Target, 4-carboxymuconolactone decarboxylase from Bacillaceae: MTQKDERYKKGMEVLGKLTDETNLNLLKRFNDINSDFEDMMISFGYGEIWTRDQLDLKQRALITLSSLITQGAFDALRFHVRAALHAGLEPKEIVEVVIHCAAYAGFPKSVTAFPIVMEIFEEEGIKLEGNNE

Starting binder, a 119-residue nanobody (VHH): QVQLVESGGGLVQPGGSLRLSCAASGFILIDYDQYWVRQAPGKGPEWLSHMYGSEGSTKYTDSVKGRFTISRDNAKNTLYLQMNSLKPDDTAVYYCVAIRDLPFYLKYWGQGTQVTVSS

Here is the predicted structure of the unmutated complex.
Amino acid sequence: MTQKDERYKKGMEVLGKLTDETNLNLLKRFNDINSDFEDMMISFGYGEIWTRDQLDLKQRALITLSSLITQGAFDALRFHVRAALHAGLEPKEIVEVVIHCAAYAGFPKSVTAFPIVMEIFEEEGIKLEGNNE
Amino acid sequence: QVQLVESGGGLVQPGGSLRLSCAASGFILIDYDQYWVRQAPGKGPEWLSHMYGSEGSTKYTDSVKGRFTISRDNAKNTLYLQMNSLKPDDTAVYYCVAIRDLPFYLKYWGQGTQVTVSS
């Protein structure tokens, strides 16, 4: 049994905590992206990095959101906002990441990120309360 | 060609029922998460119901829970919304929406179908 098979299995387990079965099944069948690239992403990204135990799933989700906002990787941000909810982050915590990034990545990045976050919340049926949130 | 086409809207009296259909073409519906969304005049969009693609579990907003039922016929690649006990407040354009996150985000909207509940 190869280390590659073990990493892929662990990567799929982590992804199962971050998204639903619909997205996992489509990922396995997607014809527009090279299957070797997807195998490497699952095995290395999720199987080796996300499985490290010095940070938990929620902490890794926070870091991921901050990094993507800073990079301006907003397509990837859409997946990772929903993944952060799956990982157990509260909507208020996700909003706080966007606010925090204004200080360190700049207001334009956070201004672009906010409508993306709100769109995903809307899709998930999440409504934010006013000042008390 | 990717397309979502709603049908089944119309005029109905309060207390009546309608069944909306959403036929998907150019993609397999169960590969996406599916939603019904409505927009009433002067209001923002209201996301009413969600069906998860492959597993088929469902969620509803409180305003329609118990009155509306989302369902799907996989063989016909068609999503449905059964609307019972209709109220004037249900008057809106109804859209079906299909969303996926992986490998990258895609969101498809139908053209909408008008539902009018007049007292």

The site was mostly helical, mixing acidic target residues (D20, E21, E119, E122, E123), arginines (R29, R78, R82) and hydrophobic side chains (L26, F30, F79). The binder met it with all three CDRs and framework W47. Numbering is sequential along each chain and follows no antibody scheme. All structures were computed rather than measured, so every effect on binding is a prediction.

The call for D33N was that predicted binding went up. In CDR1, binder D33 had held a negative charge close to target D20. The neutral amide hydrogen-bonded to target D20 and T22 and rested against T22, apparently turning a repulsion into an attraction. This design became the running best.

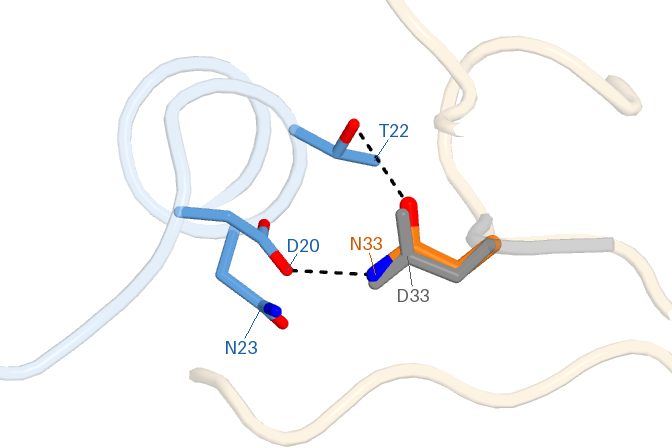
D33N with target D20, T22 and N23; close-ups show the old side chain in gray, the new one in orange and target residues in blue. These views use one predicted model apiece and draw its polar contacts as dashes; the text counts only contacts that most of the models share.

We called Y105A a heavy loser for predicted binding. This CDR3 tyrosine had lain against target R78 and hydrogen-bonded to E123. With alanine, the binder could not be placed reliably, probably because a methyl group replaces neither ring nor hydroxyl. Y105 stayed.

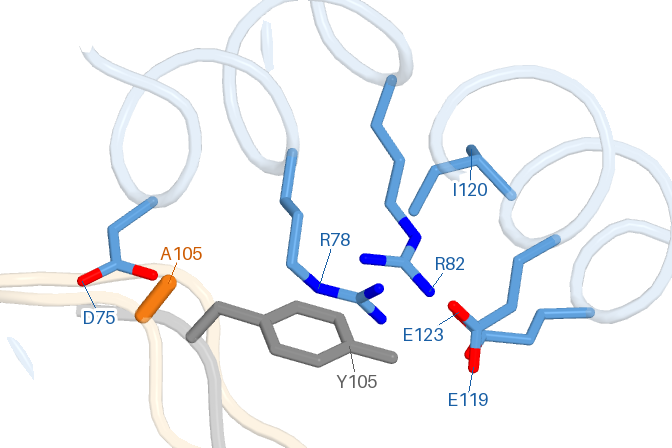
Y105A with target D75, R78, R82, E119, I120 and E123.

Y52I and R100F, applied together, yielded a much looser predicted binder. Y52 in CDR2 had touched target D20, and R100 in CDR3 had leaned on target L26. No dependable bound arrangement emerged, so the blame could not be divided, and both mutations were dropped.

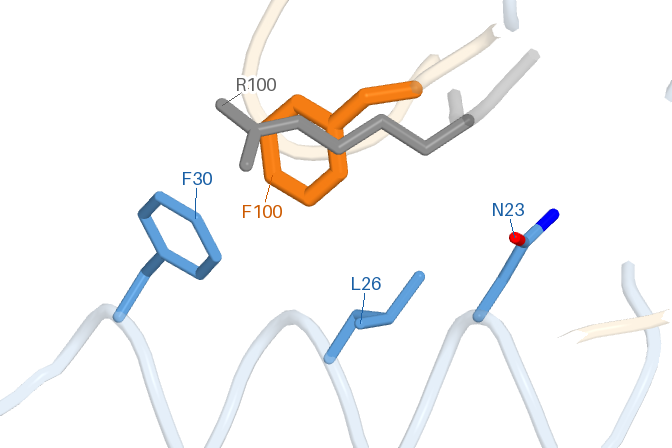
R100F with target N23, L26 and F30.

When R100Y was modeled, the complex was strongly destabilized, and the binder's position became uncertain. A rigid aromatic ring seemed a poor substitute for arginine's flexible, charged chain beside target L26. R100 was retained.

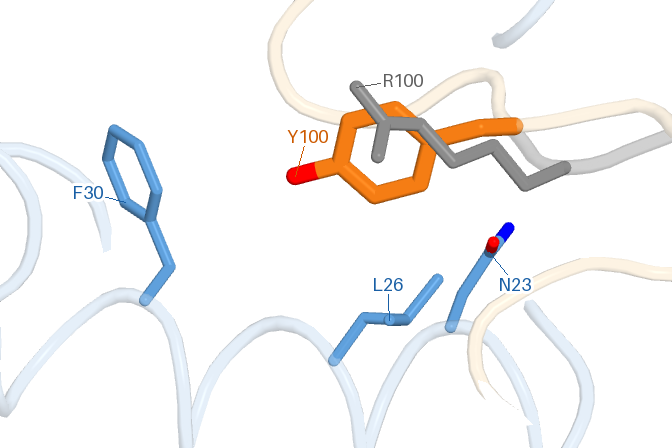
R100Y with target N23, L26 and F30.

In terms of predicted binding, S54L left the binder on par with the running best. The backbone of S54 in CDR2 had hydrogen-bonded to target T22, whereas leucine found no lasting contact. The contacts did not explain why that loss cost so little. Serine stayed.

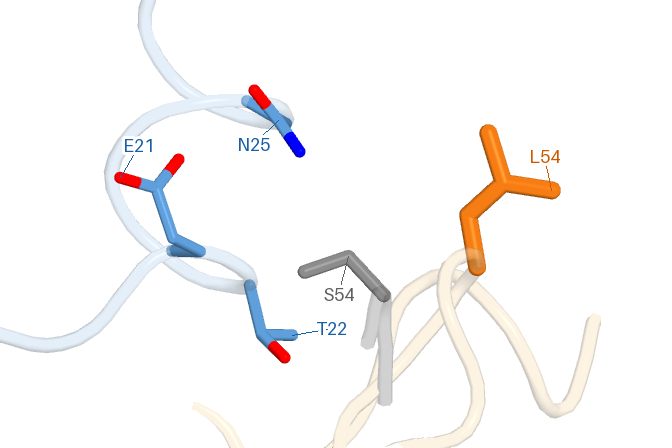
S54L with target E21, T22 and N25.

Once G53R, I99K and D101W were introduced, the design became a far weaker binder in the model, with no trustworthy placement. G53 in CDR2 had made a backbone hydrogen bond to target T22. In CDR3, I99 had touched target E123, while D101 had contacted F79, formed a salt bridge with R82 and made a backbone hydrogen bond to N23. Added bulk or altered charge could have disrupted any of these, and none of the mutations was kept.

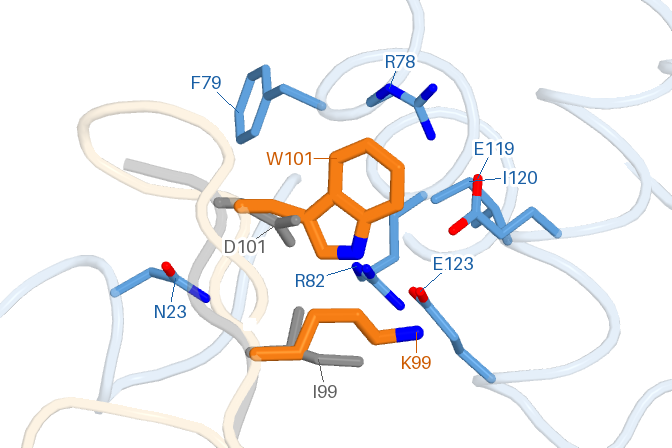
D101W and I99K, laid onto the earlier design's pose, with target N23, R78, F79, R82 and E123.

For L102E, the call was that predicted binding fell sharply. Glutamate preserved this CDR3 leucine's backbone hydrogen bond to target N23 and its packing against N23 and F79. It even reached target L27, and binder D101 gained packing against N23. The cost of burying a charge among hydrophobic side chains likely outweighed those additions, and leucine remained.

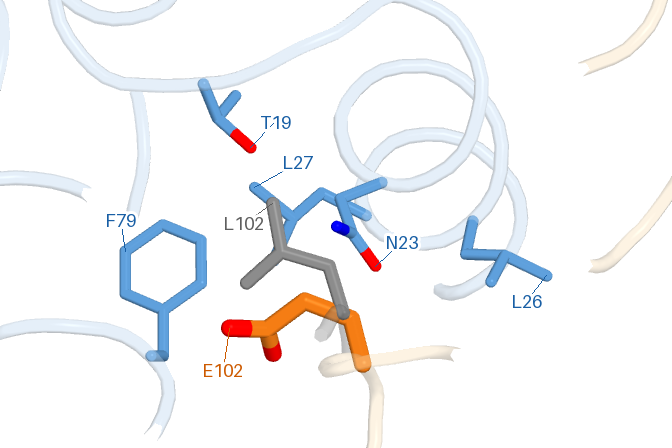
L102E with target T19, N23, L26, L27 and F79.

We rated D101H a loser by a wide margin for computed binding. Histidine kept the backbone bond to target N23 and still touched R82, but lost the salt bridge and the F79 contact. Elsewhere, binder S54 gained a hydrogen bond to target E21, and binder Y52 lost contact with D20. The charge pair with R82 appeared important, and D101 stayed.

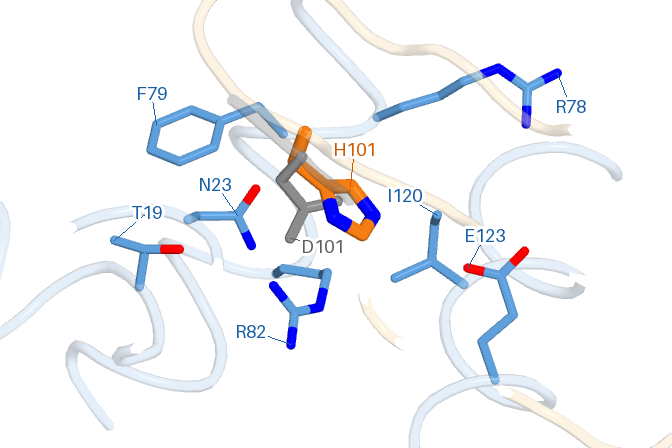
D101H with target N23, R78, F79 and R82.

Y52K and L106K, applied to the running best, yielded a tighter predicted binder. Where Y52 had only rested against target D20, lysine formed a salt bridge with it. Position 106 in CDR3 had no persistent target contact before or after. The salt bridge was the likelier cause, though neither mutation was tested alone. Both joined D33N in the running best.

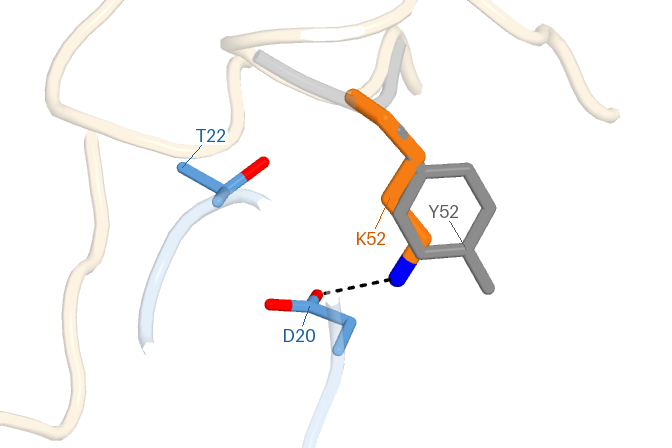
Y52K with target D20 and T22.

When D31W, K52S and R100T were modeled, the complex was severely destabilized and had no reliable geometry. The mutations removed the charges behind the salt bridges from binder D31 (CDR1) to target R29 and from binder K52 to target D20. D31 and R100 had also both touched target L26. Any of these changes might have mattered, and all were discarded.

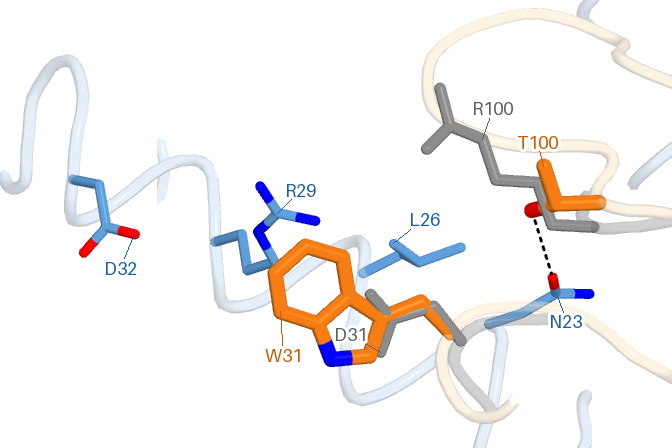
D31W and R100T with target N23, L26, R29 and D32.

As for binding the target, S54I was predicted to make the binder about equal to the running best. Isoleucine kept serine's backbone bond and packing with target T22 and added contact with E21. Binder E55 also settled against E21 and hydrogen-bonded to its backbone, but came near the negative charge of target D20, perhaps offsetting the gains. The design was set aside.

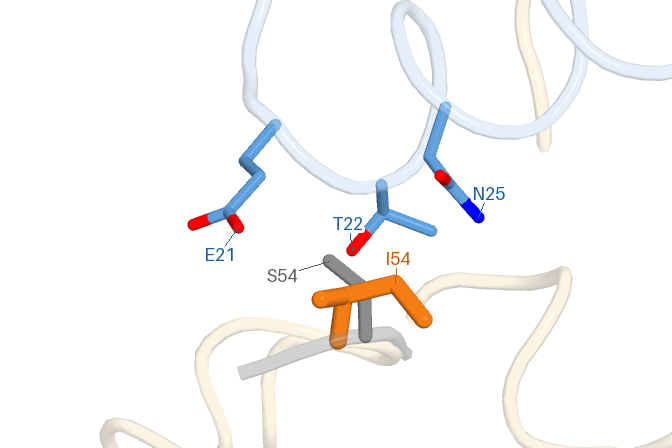
S54I with target E21, T22 and N25.

Once N33D, K52R and S54I were introduced, the binder was expected to be much weaker. D33 gave up the hydrogen bonds to target D20 and T22 and faced D20 with a like charge again. R52 paired with target E124 instead of D20, and I54 kept only the backbone bond to T22. Given the earlier single mutations, the poorer match to D20 was the probable cause. The running best stood.

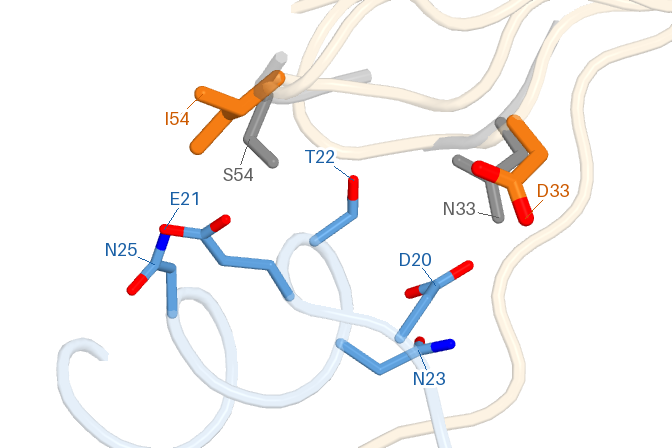
S54I and N33D with target D20, E21, T22, N23 and N25.

The call for D31Y with S54Y was that predicted binding went down. Y31 lay against target L26 and R29 but lacked aspartate's salt bridge to R29. Y54 kept the contacts with target T22 and spread onto E21 and N25. The extra packing may not have repaid the lost charge pair, though the effects were not separated. Neither was kept.

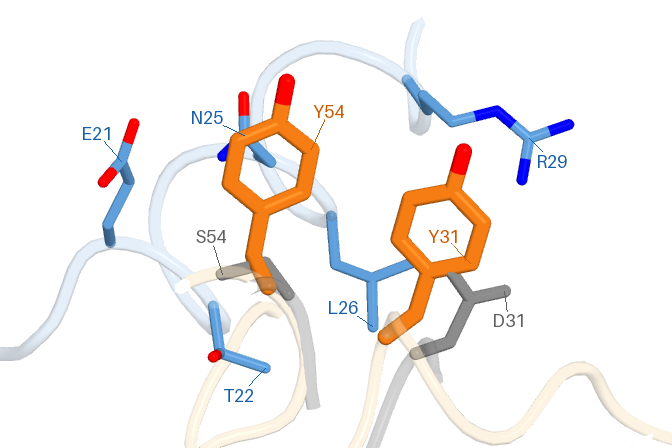
S54Y and D31Y with target E21, T22, N25, L26 and R29.

We called Q34S, S54I and F104Y together a winner for predicted binding. In CDR3, F104 had made no consistent contact, whereas tyrosine met target F30 and hydrogen-bonded to D32. I54 held on to target T22 and added E21 and N25, while binder E55 again engaged E21 and approached D20. Position 34 in CDR1 had no stable contact either way. Since S54I alone had been neutral, the new hydroxyl was a plausible contributor, but an indirect effect of Q34S or a joint effect remained possible. All three entered the running best.

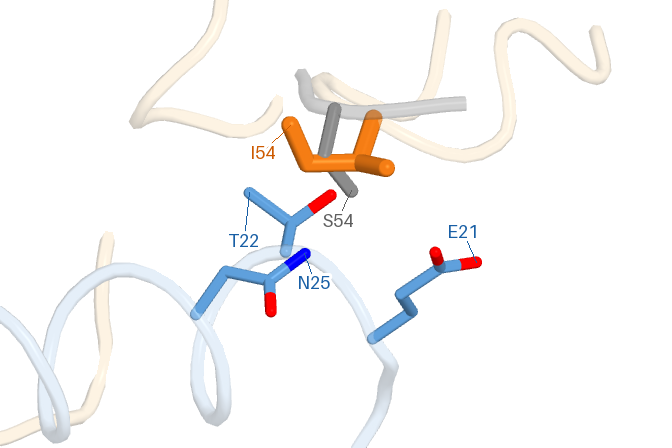
S54I with target E21, T22 and N25.

D31Y, E55L and Y105F, applied to that design, yielded a far looser predicted binder that could not be positioned with confidence. They removed D31's charge opposite target R29 and Y105's hydroxyl opposite target E123. E55 in CDR2, despite its acidic neighbors, had hydrogen-bonded to target T22 and the E21 backbone, which a leucine side chain cannot do. The combined polar losses probably hurt, and the mutations were dropped.

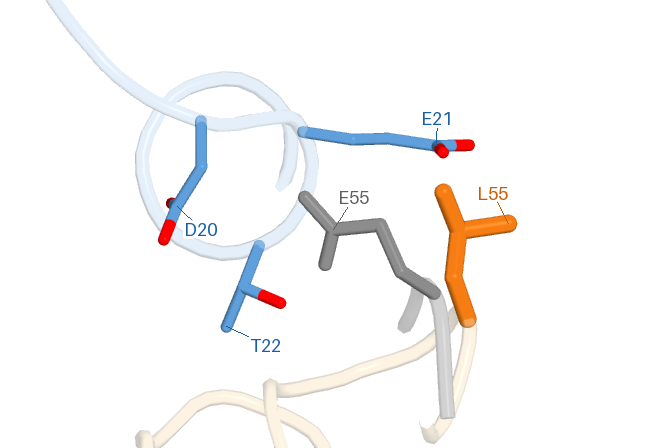
E55L, laid onto the earlier design's pose, with target D20, E21 and T22.

The best design overall carried D33N, Q34S, Y52K, S54I, F104Y and L106K. It was predicted to bind far better than the start, with moderate confidence in the modeled interface.

Final binder: QVQLVESGGGLVQPGGSLRLSCAASGFILIDYNSYWVRQAPGKGPEWLSHMKGIEGSTKYTDSVKGRFTISRDNAKNTLYLQMNSLKPDDTAVYYCVAIRDLPYYKKYWGQGTQVTVSS

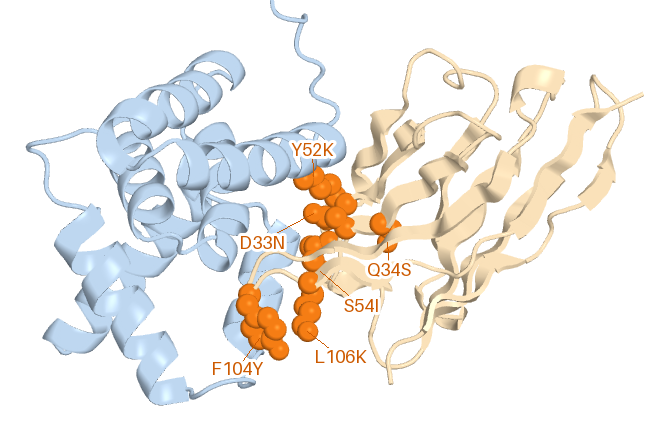
The final complex, with the target in pale blue, the binder in pale orange and side chains that differ from the start as orange spheres.

The predictions favored a binder that matched the target's charges locally. Target D20 was best met by a neutral hydrogen-bonding side chain at binder position 33 and, apparently, lysine at 52. Target R82 called for aspartate at 101, and R29 probably for aspartate at 31. CDR3 carried much of the interface, with arginine at 100 over target L26, hydrophobic leucine at 102 against L27 and F79, and tyrosine at 105 spanning R78 and E123. Tyrosine at 104 may have helped by reaching target F30 and D32, while position 54 tolerated serine, leucine or isoleucine.

The changes to avoid were an acid at binder position 33 or 102, an aromatic ring at 100, truncation at 105 and trading a salt bridge for bulk. Extra contacts alone did not ensure better predicted binding.